# Nanobody mutations at the surface of 8 protein

The target is a small protein known here as 8 protein. Its binding site is mostly helical and mixes hydrophobic side chains with polar and charged ones.

Target sequence: MTFGEMAGYTKRFHEIMQLDDQQLRSERLGNLMSDMEVRYQIPIFNKADFNQKNPHVFYLYRAVSQARSL

Starting nanobody (VHH) sequence: QVQLQESGGGLVQTGGSLRLSCKASGRTSSILSMAWSRQAPGKQREFVASIFPKLGLTYYSGSVKGRFTVSRDNAKETVYLQMNDLKPEDSAVYYCAADGDSDDYYSGDYYTYWGRGTQVTVSS

The two are predicted to dock like this:
Amino acid sequence: MTFGEMAGYTKRFHEIMQLDDQQLRSERLGNLMSDMEVRYQIPIFNKADFNQKNPHVFYLYRAVSQARSL
Amino acid sequence: QVQLQESGGGLVQTGGSLRLSCKASGRTSSILSMAWSRQAPGKQREFVASIFPKLGLTYYSGSVKGRFTVSRDNAKETVYLQMNDLKPEDSAVYYCAADGDSDDYYSGDYYTYWGRGTQVTVSS
């Protein structure tokens, strides 16, 4: 993940979290997760190895996932 | 494996301030996110604020933005909610929540650890 990519995904996350509609927010966060999965080849299973090698992707992707509960 | 204890609730007049604390104990090294939620009688629990310390990110619901601030102290085991300009509609039980260690990123509620709550009552 480049610094520009990190900034772009972080900005998109920030904008989604400004929405008041929880259902719309959760849907948009799911779309963001899907886009990151394609971009960074995030594995569906056995993520430990990927997360260790890609800590910035891991932290952001997990934060987006966690925010779906908010 | 993680225990959360809220404190700092009480009775305050409209326009007043309170600071809530959430102390985490147990296996706290796995916590990546903490959140504050609140529930008024007869209403659904609603999101208030969240903090993602490793990313340096905080988020607020529209109803509290500009009035509430979530923060984490240097010990990294306590999260605070500074509540300013309190209104009667802020009256609720406030819950602290922390993420669990889960591999299920789509179907699970990541906030698996919850405190018992602290009552905030704002009088007019």

All structures and binding outcomes here are computer predictions, not measurements. Numbering runs sequentially along each chain, not by an antibody scheme. Each variant mutates the nanobody and is compared with the baseline, the best design so far.

## D109E

What does lengthening this CDR3 acid do? D109E is predicted to impair binding. Asp109 only grazes the target's Ser69, and the variant cannot be placed reliably, so the contacts leave the loss unexplained.

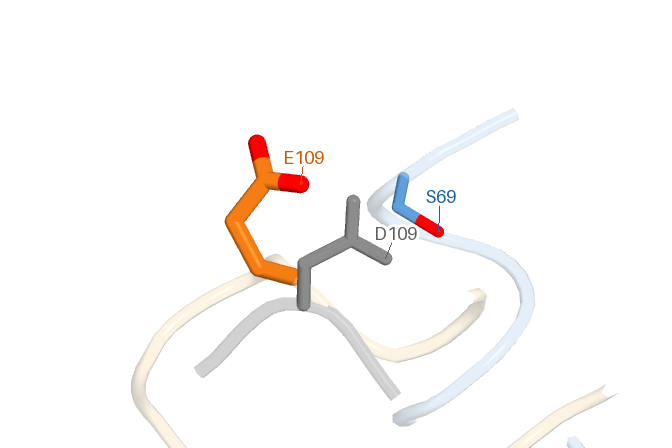
D109E near Ser69, with the old side chain gray, the new one orange and target residues blue. These views use one predicted model apiece and draw its polar contacts as dashes; the description keeps to bonds found in a majority of the models.

## Y105L

Can leucine replace this CDR3 tyrosine? The calculation disfavors Y105L. Tyr105 packs against the target's Lys47, Tyr61 and Ser65 and hydrogen-bonds with Arg62 and Ser65. The variant's pose is uncertain, but leucine lacks the ring and hydroxyl that probably suit this partly polar patch.

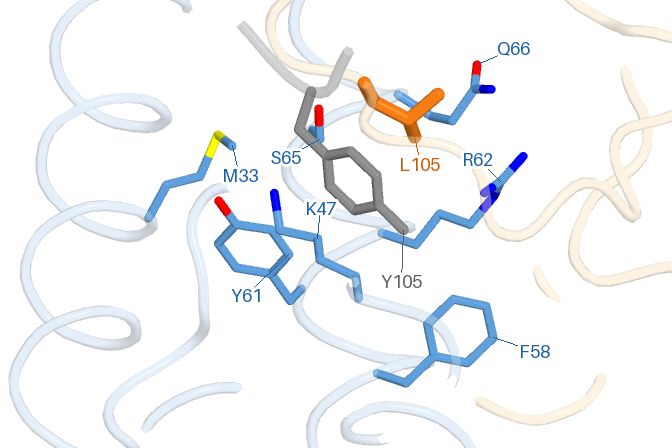
Y105L with target residues including Lys47, Tyr61, Arg62 and Ser65.

## Y110F

How does removing a CDR3 hydroxyl play out? Y110F is predicted to bind far more weakly. Tyr110 lies against the target's Ser65 and Gln66, and no dependable pose emerges with phenylalanine. These polar neighbors may favor the hydroxyl, although it shows no hydrogen bond at this stage.

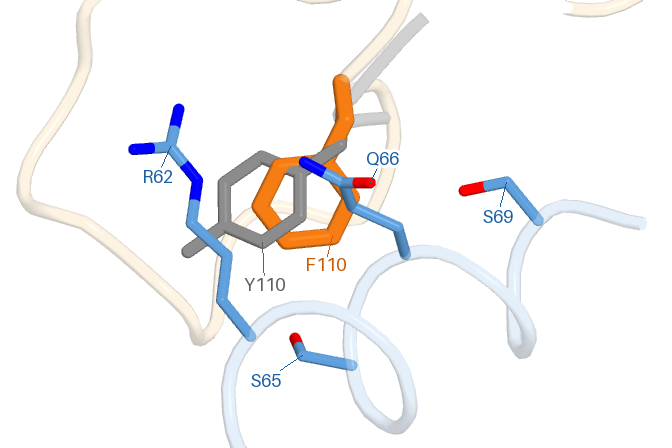
Y110F with the target's Arg62, Ser65, Gln66 and Ser69.

## G100M

What happens when this CDR3 glycine gains a side chain? G100M is computed to be favorable and joins the baseline. Gly100's backbone hydrogen-bonds to the target's Arg62, whereas Met100 has no lasting contact.

The benefit may come from a shifted pose. Binder Ser33 now hydrogen-bonds to target Gln66, binder Arg45 bonds to the backbone of target Ser69, and binder Ala35 meets target Leu70. Some CDR3 contacts are lost, including Asp99's hydrogen bond to target Gln66.

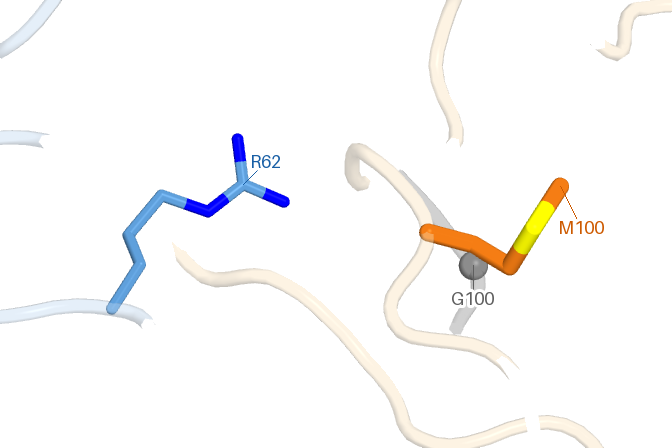
G100M beside the target's Arg62.

## T112Q

How does a longer polar residue fare at this CDR3 position? T112Q is predicted to destabilize the complex. Thr112 hydrogen-bonds to the target's Ser69, while glutamine finds no steady partner. The pose also moves, separating binder Phe52 from target Phe13 and binder Leu32 from target Phe58.

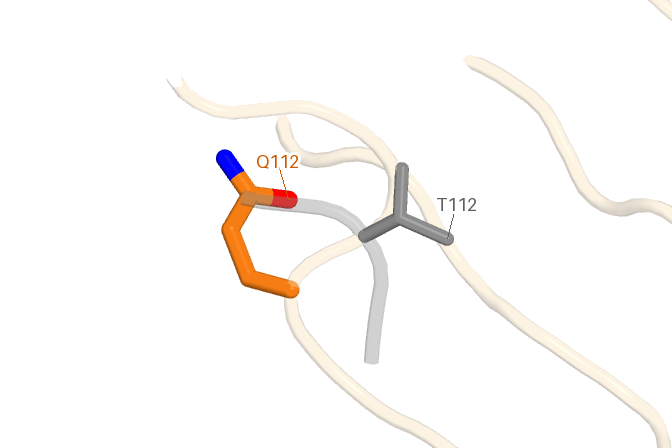
T112Q, with the old binder laid onto the new pose and no target residue close enough to draw.

## Y106M

What if this CDR3 ring becomes a flexible chain? Y106M is strongly disfavored by the calculation. In the baseline, Tyr106 merely brushes the target's Asn46, and the variant has no trustworthy pose. So slight a contact does not explain the loss.

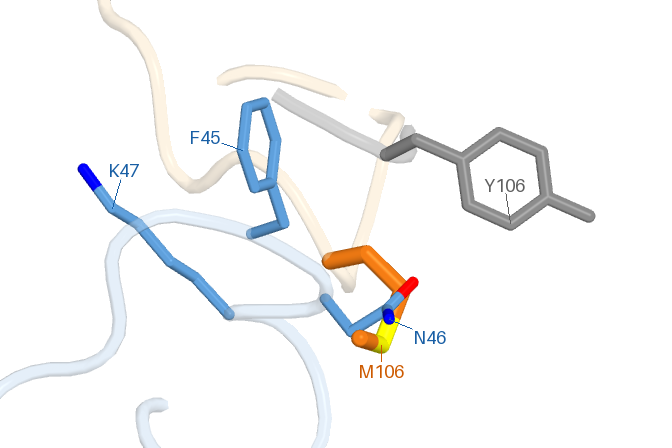
Y106M laid onto the earlier pose, near the target's Phe45, Asn46 and Lys47.

## Y59G

What follows from deleting this CDR2 side chain? Y59G is predicted to impair binding severely. The binder's Tyr59 covers the target's Phe13, His14 and Met17. The variant's placement is unresolved, but glycine would presumably leave this largely hydrophobic patch bare.

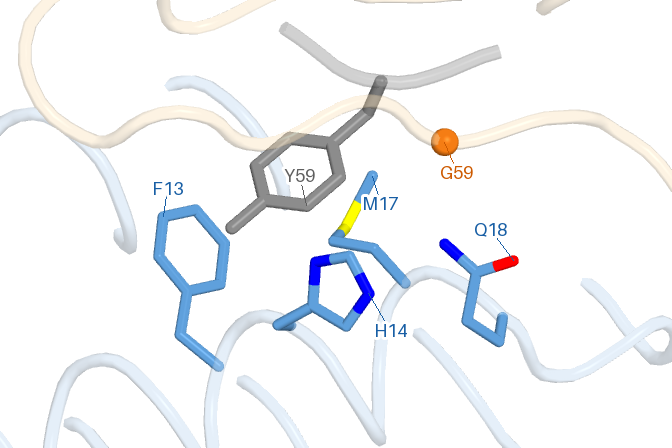
Y59G with the target's Phe13, His14, Met17 and Gln18.

## L32Q/S33F/G108N

How do two CDR1 mutations combine with one in CDR3? L32Q/S33F/G108N is computed to be highly unfavorable. Beforehand, Leu32 packs against the target's Phe58 and Arg62, Ser33 hydrogen-bonds to Gln66, and Gly108 skims Lys47. No reliable pose results. Lost packing or added bulk could be responsible, but no mutation can be singled out.

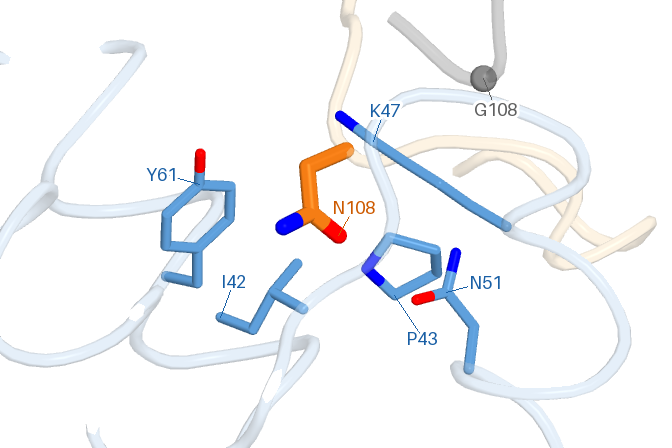
G108N laid onto the earlier pose, near target residues including Lys47, Asn51 and Tyr61.

## L55Y

What does an aromatic ring do at this CDR2 position? The L55Y variant is predicted to bind more weakly. Leu55 contacts the target's Tyr59 and Leu60, while tyrosine keeps only the first. The pose shifts and binder Leu57 leaves target Thr10, suggesting that the ring fits less well.

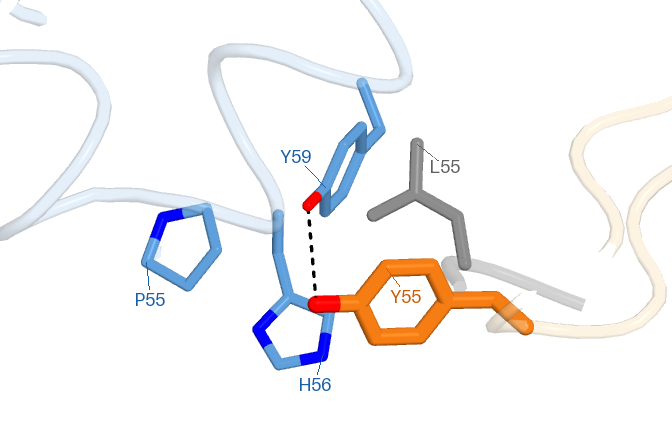
L55Y near the target's Pro55, His56 and Tyr59, with the old binder laid onto the new pose.

## L55F/D99R/Y110F

What comes of two phenylalanines and a charge reversal? L55F/D99R/Y110F is predicted to destabilize the complex greatly. In the baseline, Leu55 contacts the target's Tyr59 and Leu60, Asp99 forms a salt bridge with Arg62, and Tyr110 rests against that same arginine. The new pose is uncertain. Arg99 could repel the target's Arg62, but Y110F was already very costly alone.

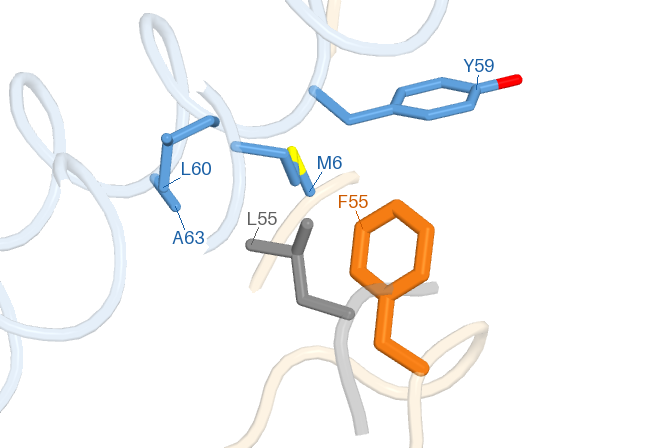
L55F laid onto the earlier pose, with the target's Met6, Tyr59, Leu60 and Ala63.

## T112I

How does a nonpolar residue fare at position 112? T112I is predicted to improve binding and is carried forward. A hydrogen bond to the target's Ser69 gives way to packing against Gln66, which binder Phe52 now also reaches. Isoleucine, unlike glutamine, retains threonine's branching, which may help it fit.

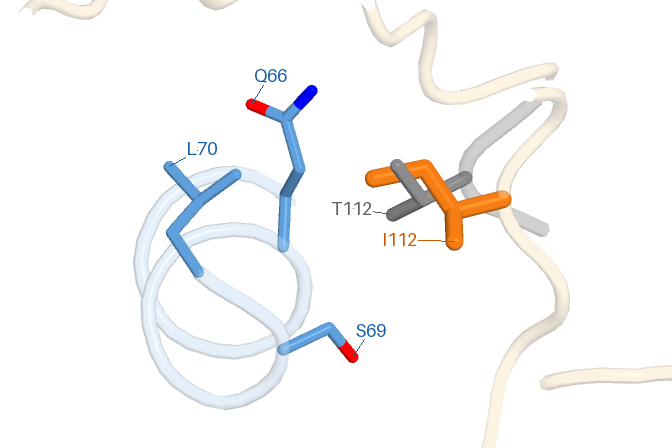
T112I with the target's Gln66, Ser69 and Leu70.

## Y110R

Can arginine stand in for Tyr110? Y110R is computed to be unfavorable. The tyrosine packs against the target's Arg62 and Ser65, while its replacement brings a positive charge close to Arg62, probably causing repulsion.

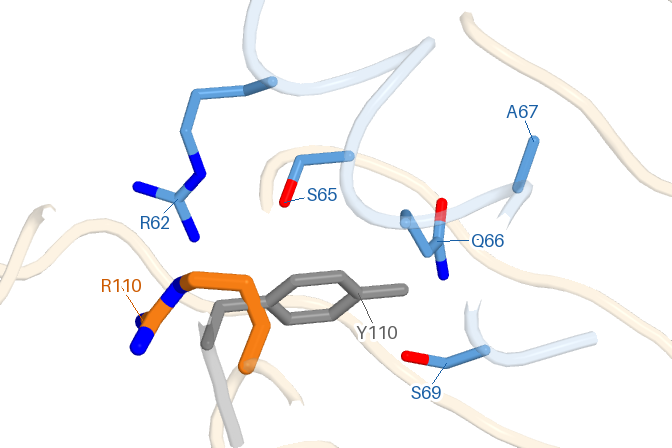
Y110R with target residues including Arg62, Ser65 and Gln66.

## L55F

What does phenylalanine at position 55 do alone? The calculation disfavors L55F. Like tyrosine, it keeps the target's Tyr59, loses Leu60 and shifts the pose. Binder Phe52 and Leu57 both leave target Phe13. Ring shape, rather than a hydroxyl, seems the shared problem.

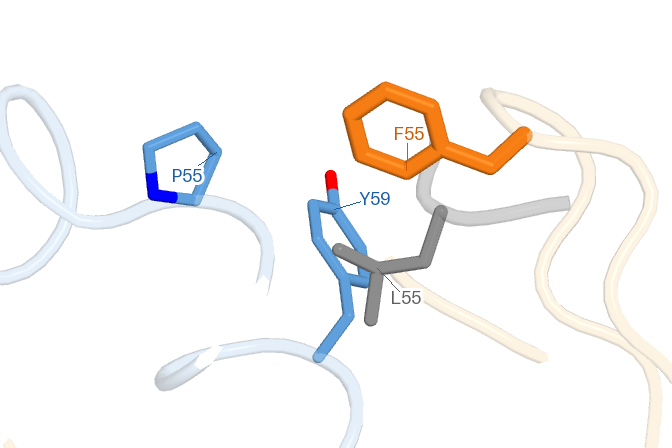
L55F near the target's Pro55 and Tyr59, with the old binder laid onto the new pose.

## F52Y

What does adding a hydroxyl to this CDR2 ring do? F52Y is predicted to stabilize the complex and enters the baseline. The ring still packs against the target's Phe13, Ala63 and Gln66, and tyrosine adds a hydrogen bond to Gln66. That bond plausibly outweighs the contacts that binder Leu32 and Asp101 lose with target Phe58.

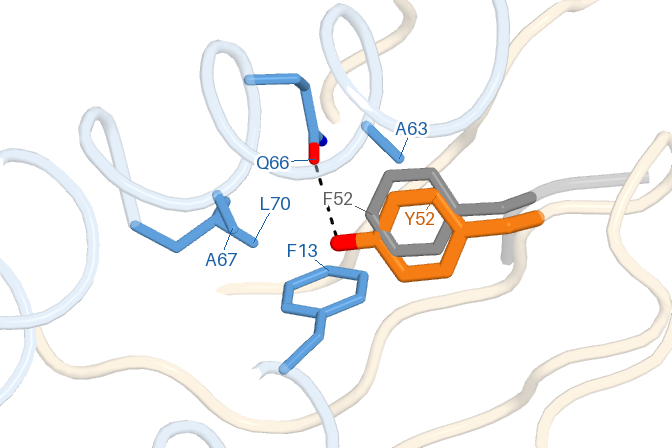
F52Y with target residues including Phe13, Ala63 and Gln66.

## S33R

How does a long, charged residue fare here in CDR1? The S33R variant is predicted to bind much more weakly. Ser33 now makes only marginal contact with the target's Gln66, and the variant cannot be positioned with confidence. Space may be limited, as the earlier variant containing S33F also hints.

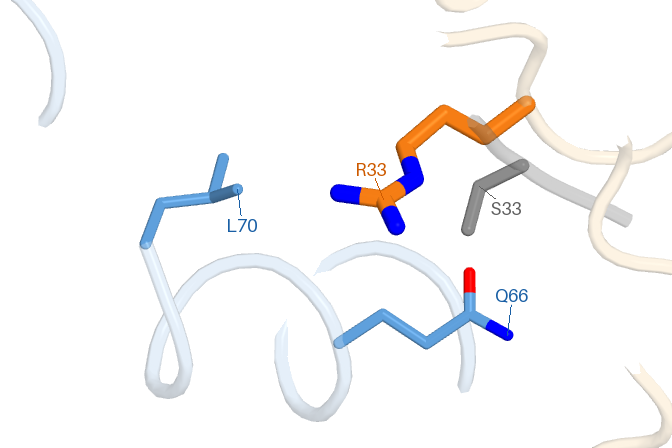
S33R near the target's Gln66 and Leu70.

## Y106W

What about a larger ring at position 106? Y106W leaves predicted binding about the same and is not adopted. Tyr106 now packs against the target's Ala48, Asn51 and Gln52, with backbone hydrogen bonds to the first two. Tryptophan keeps only the Ala48 packing. Given methionine's result on an earlier baseline, aromatic character may matter more than these particular contacts.

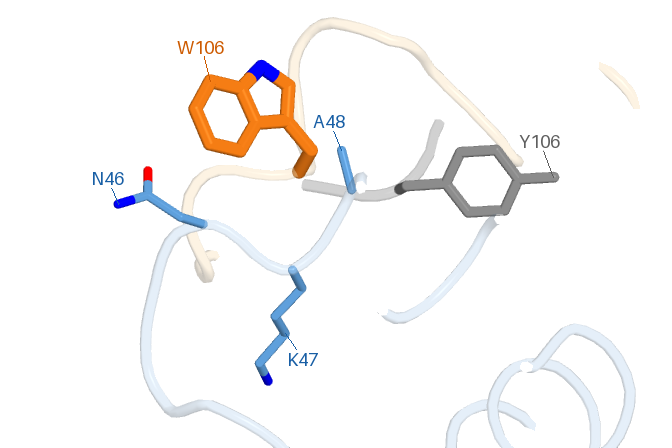
Y106W near the target's Asn46, Lys47 and Ala48, with the old binder laid onto the new pose.

## L32R/K54S/Y59F

How does this trio across CDR1 and CDR2 fare? L32R/K54S/Y59F is predicted to bind more tightly and becomes the baseline. Arg32 keeps leucine's packing against the target's Arg62, despite the like charge, but loses target Tyr59, as does Ser54. Binder Phe59 still covers target Phe13, His14 and Met17.

Elsewhere, binder Thr58 and Gly62 gain backbone hydrogen bonds to target His14 and Gln18, respectively, while binder Tyr52 and Leu57 leave target Phe13. The new bonds may help, but credit cannot go to any one mutation.

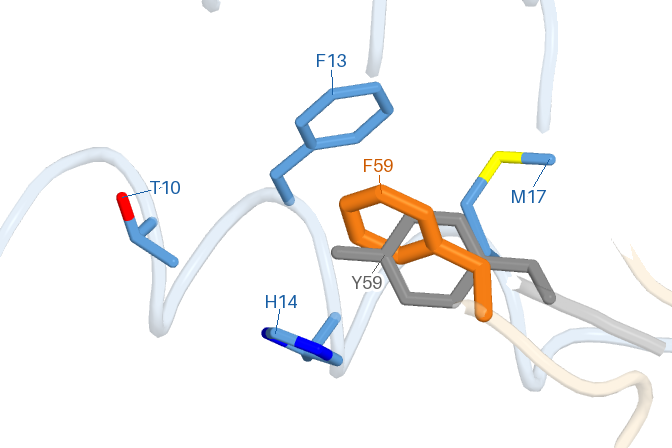
Y59F with the target's Thr10, Phe13, His14 and Met17.

## G108A

What does one added methyl group do here in CDR3? G108A is strongly disfavored by the calculation. Gly108 lightly touches the target's Asn51, Phe58 and Arg62, and alanine grazes only the last two. Binder Tyr105 and Tyr110 lose hydrogen bonds to target Tyr59 and Ser65, respectively, and binder Arg32 now has its charge near target Arg62. Glycine may permit a loop shape that larger residues disturb.

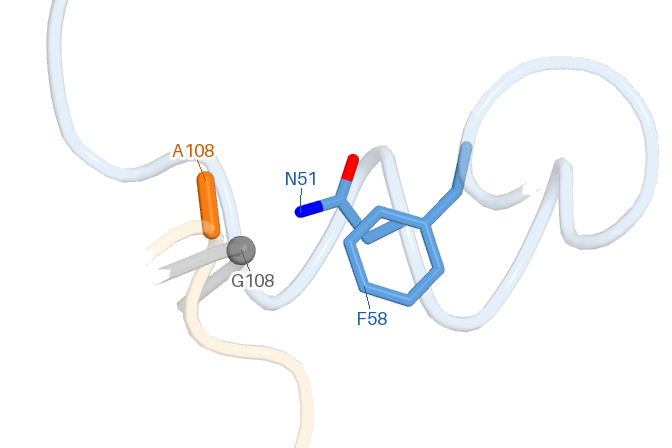
G108A near the target's Asn51 and Phe58.

## The resulting design

The best design carries L32R/K54S/F52Y/Y59F/G100M/T112I. It is predicted to bind far more tightly than the starting nanobody, with a confidently modelled interface.

Final sequence: QVQLQESGGGLVQTGGSLRLSCKASGRTSSIRSMAWSRQAPGKQREFVASIYPSLGLTFYSGSVKGRFTVSRDNAKETVYLQMNDLKPEDSAVYYCAADMDSDDYYSGDYYIYWGRGTQVTVSS

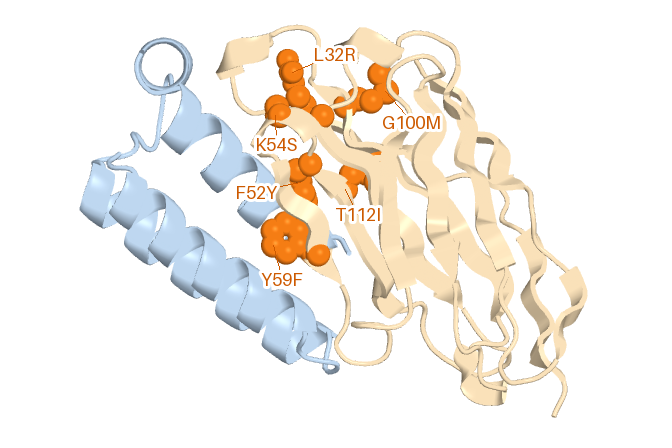
The final complex, with the target pale blue, the binder pale orange and side chains that differ from the start as orange spheres.

## What this target wants

In CDR2, the predictions favor an aromatic ring at 59 over the target's Phe13, His14 and Met17, leucine at 55 against its Tyr59 and Leu60, and tyrosine at 52 to hydrogen-bond with its Gln66.

In CDR3, they favor tyrosines at 105 and 110, which combine packing or hydrogen bonding along the target's Tyr59-to-Gln66 stretch, and an aromatic residue at 106. Binder Asp99 and Asp101 form salt bridges with target Arg62, although neither is tested alone. Met100 and Ile112 are favored without steady contacts in the final model, so they may act indirectly.

The predictions argue against rings at binder position 55, bulk at 33, any side chain at 108, glutamate at 109, glutamine at 112, and loss of the rings at 59, 105 or 106. At 110, both removing the hydroxyl and adding positive charge are disfavored.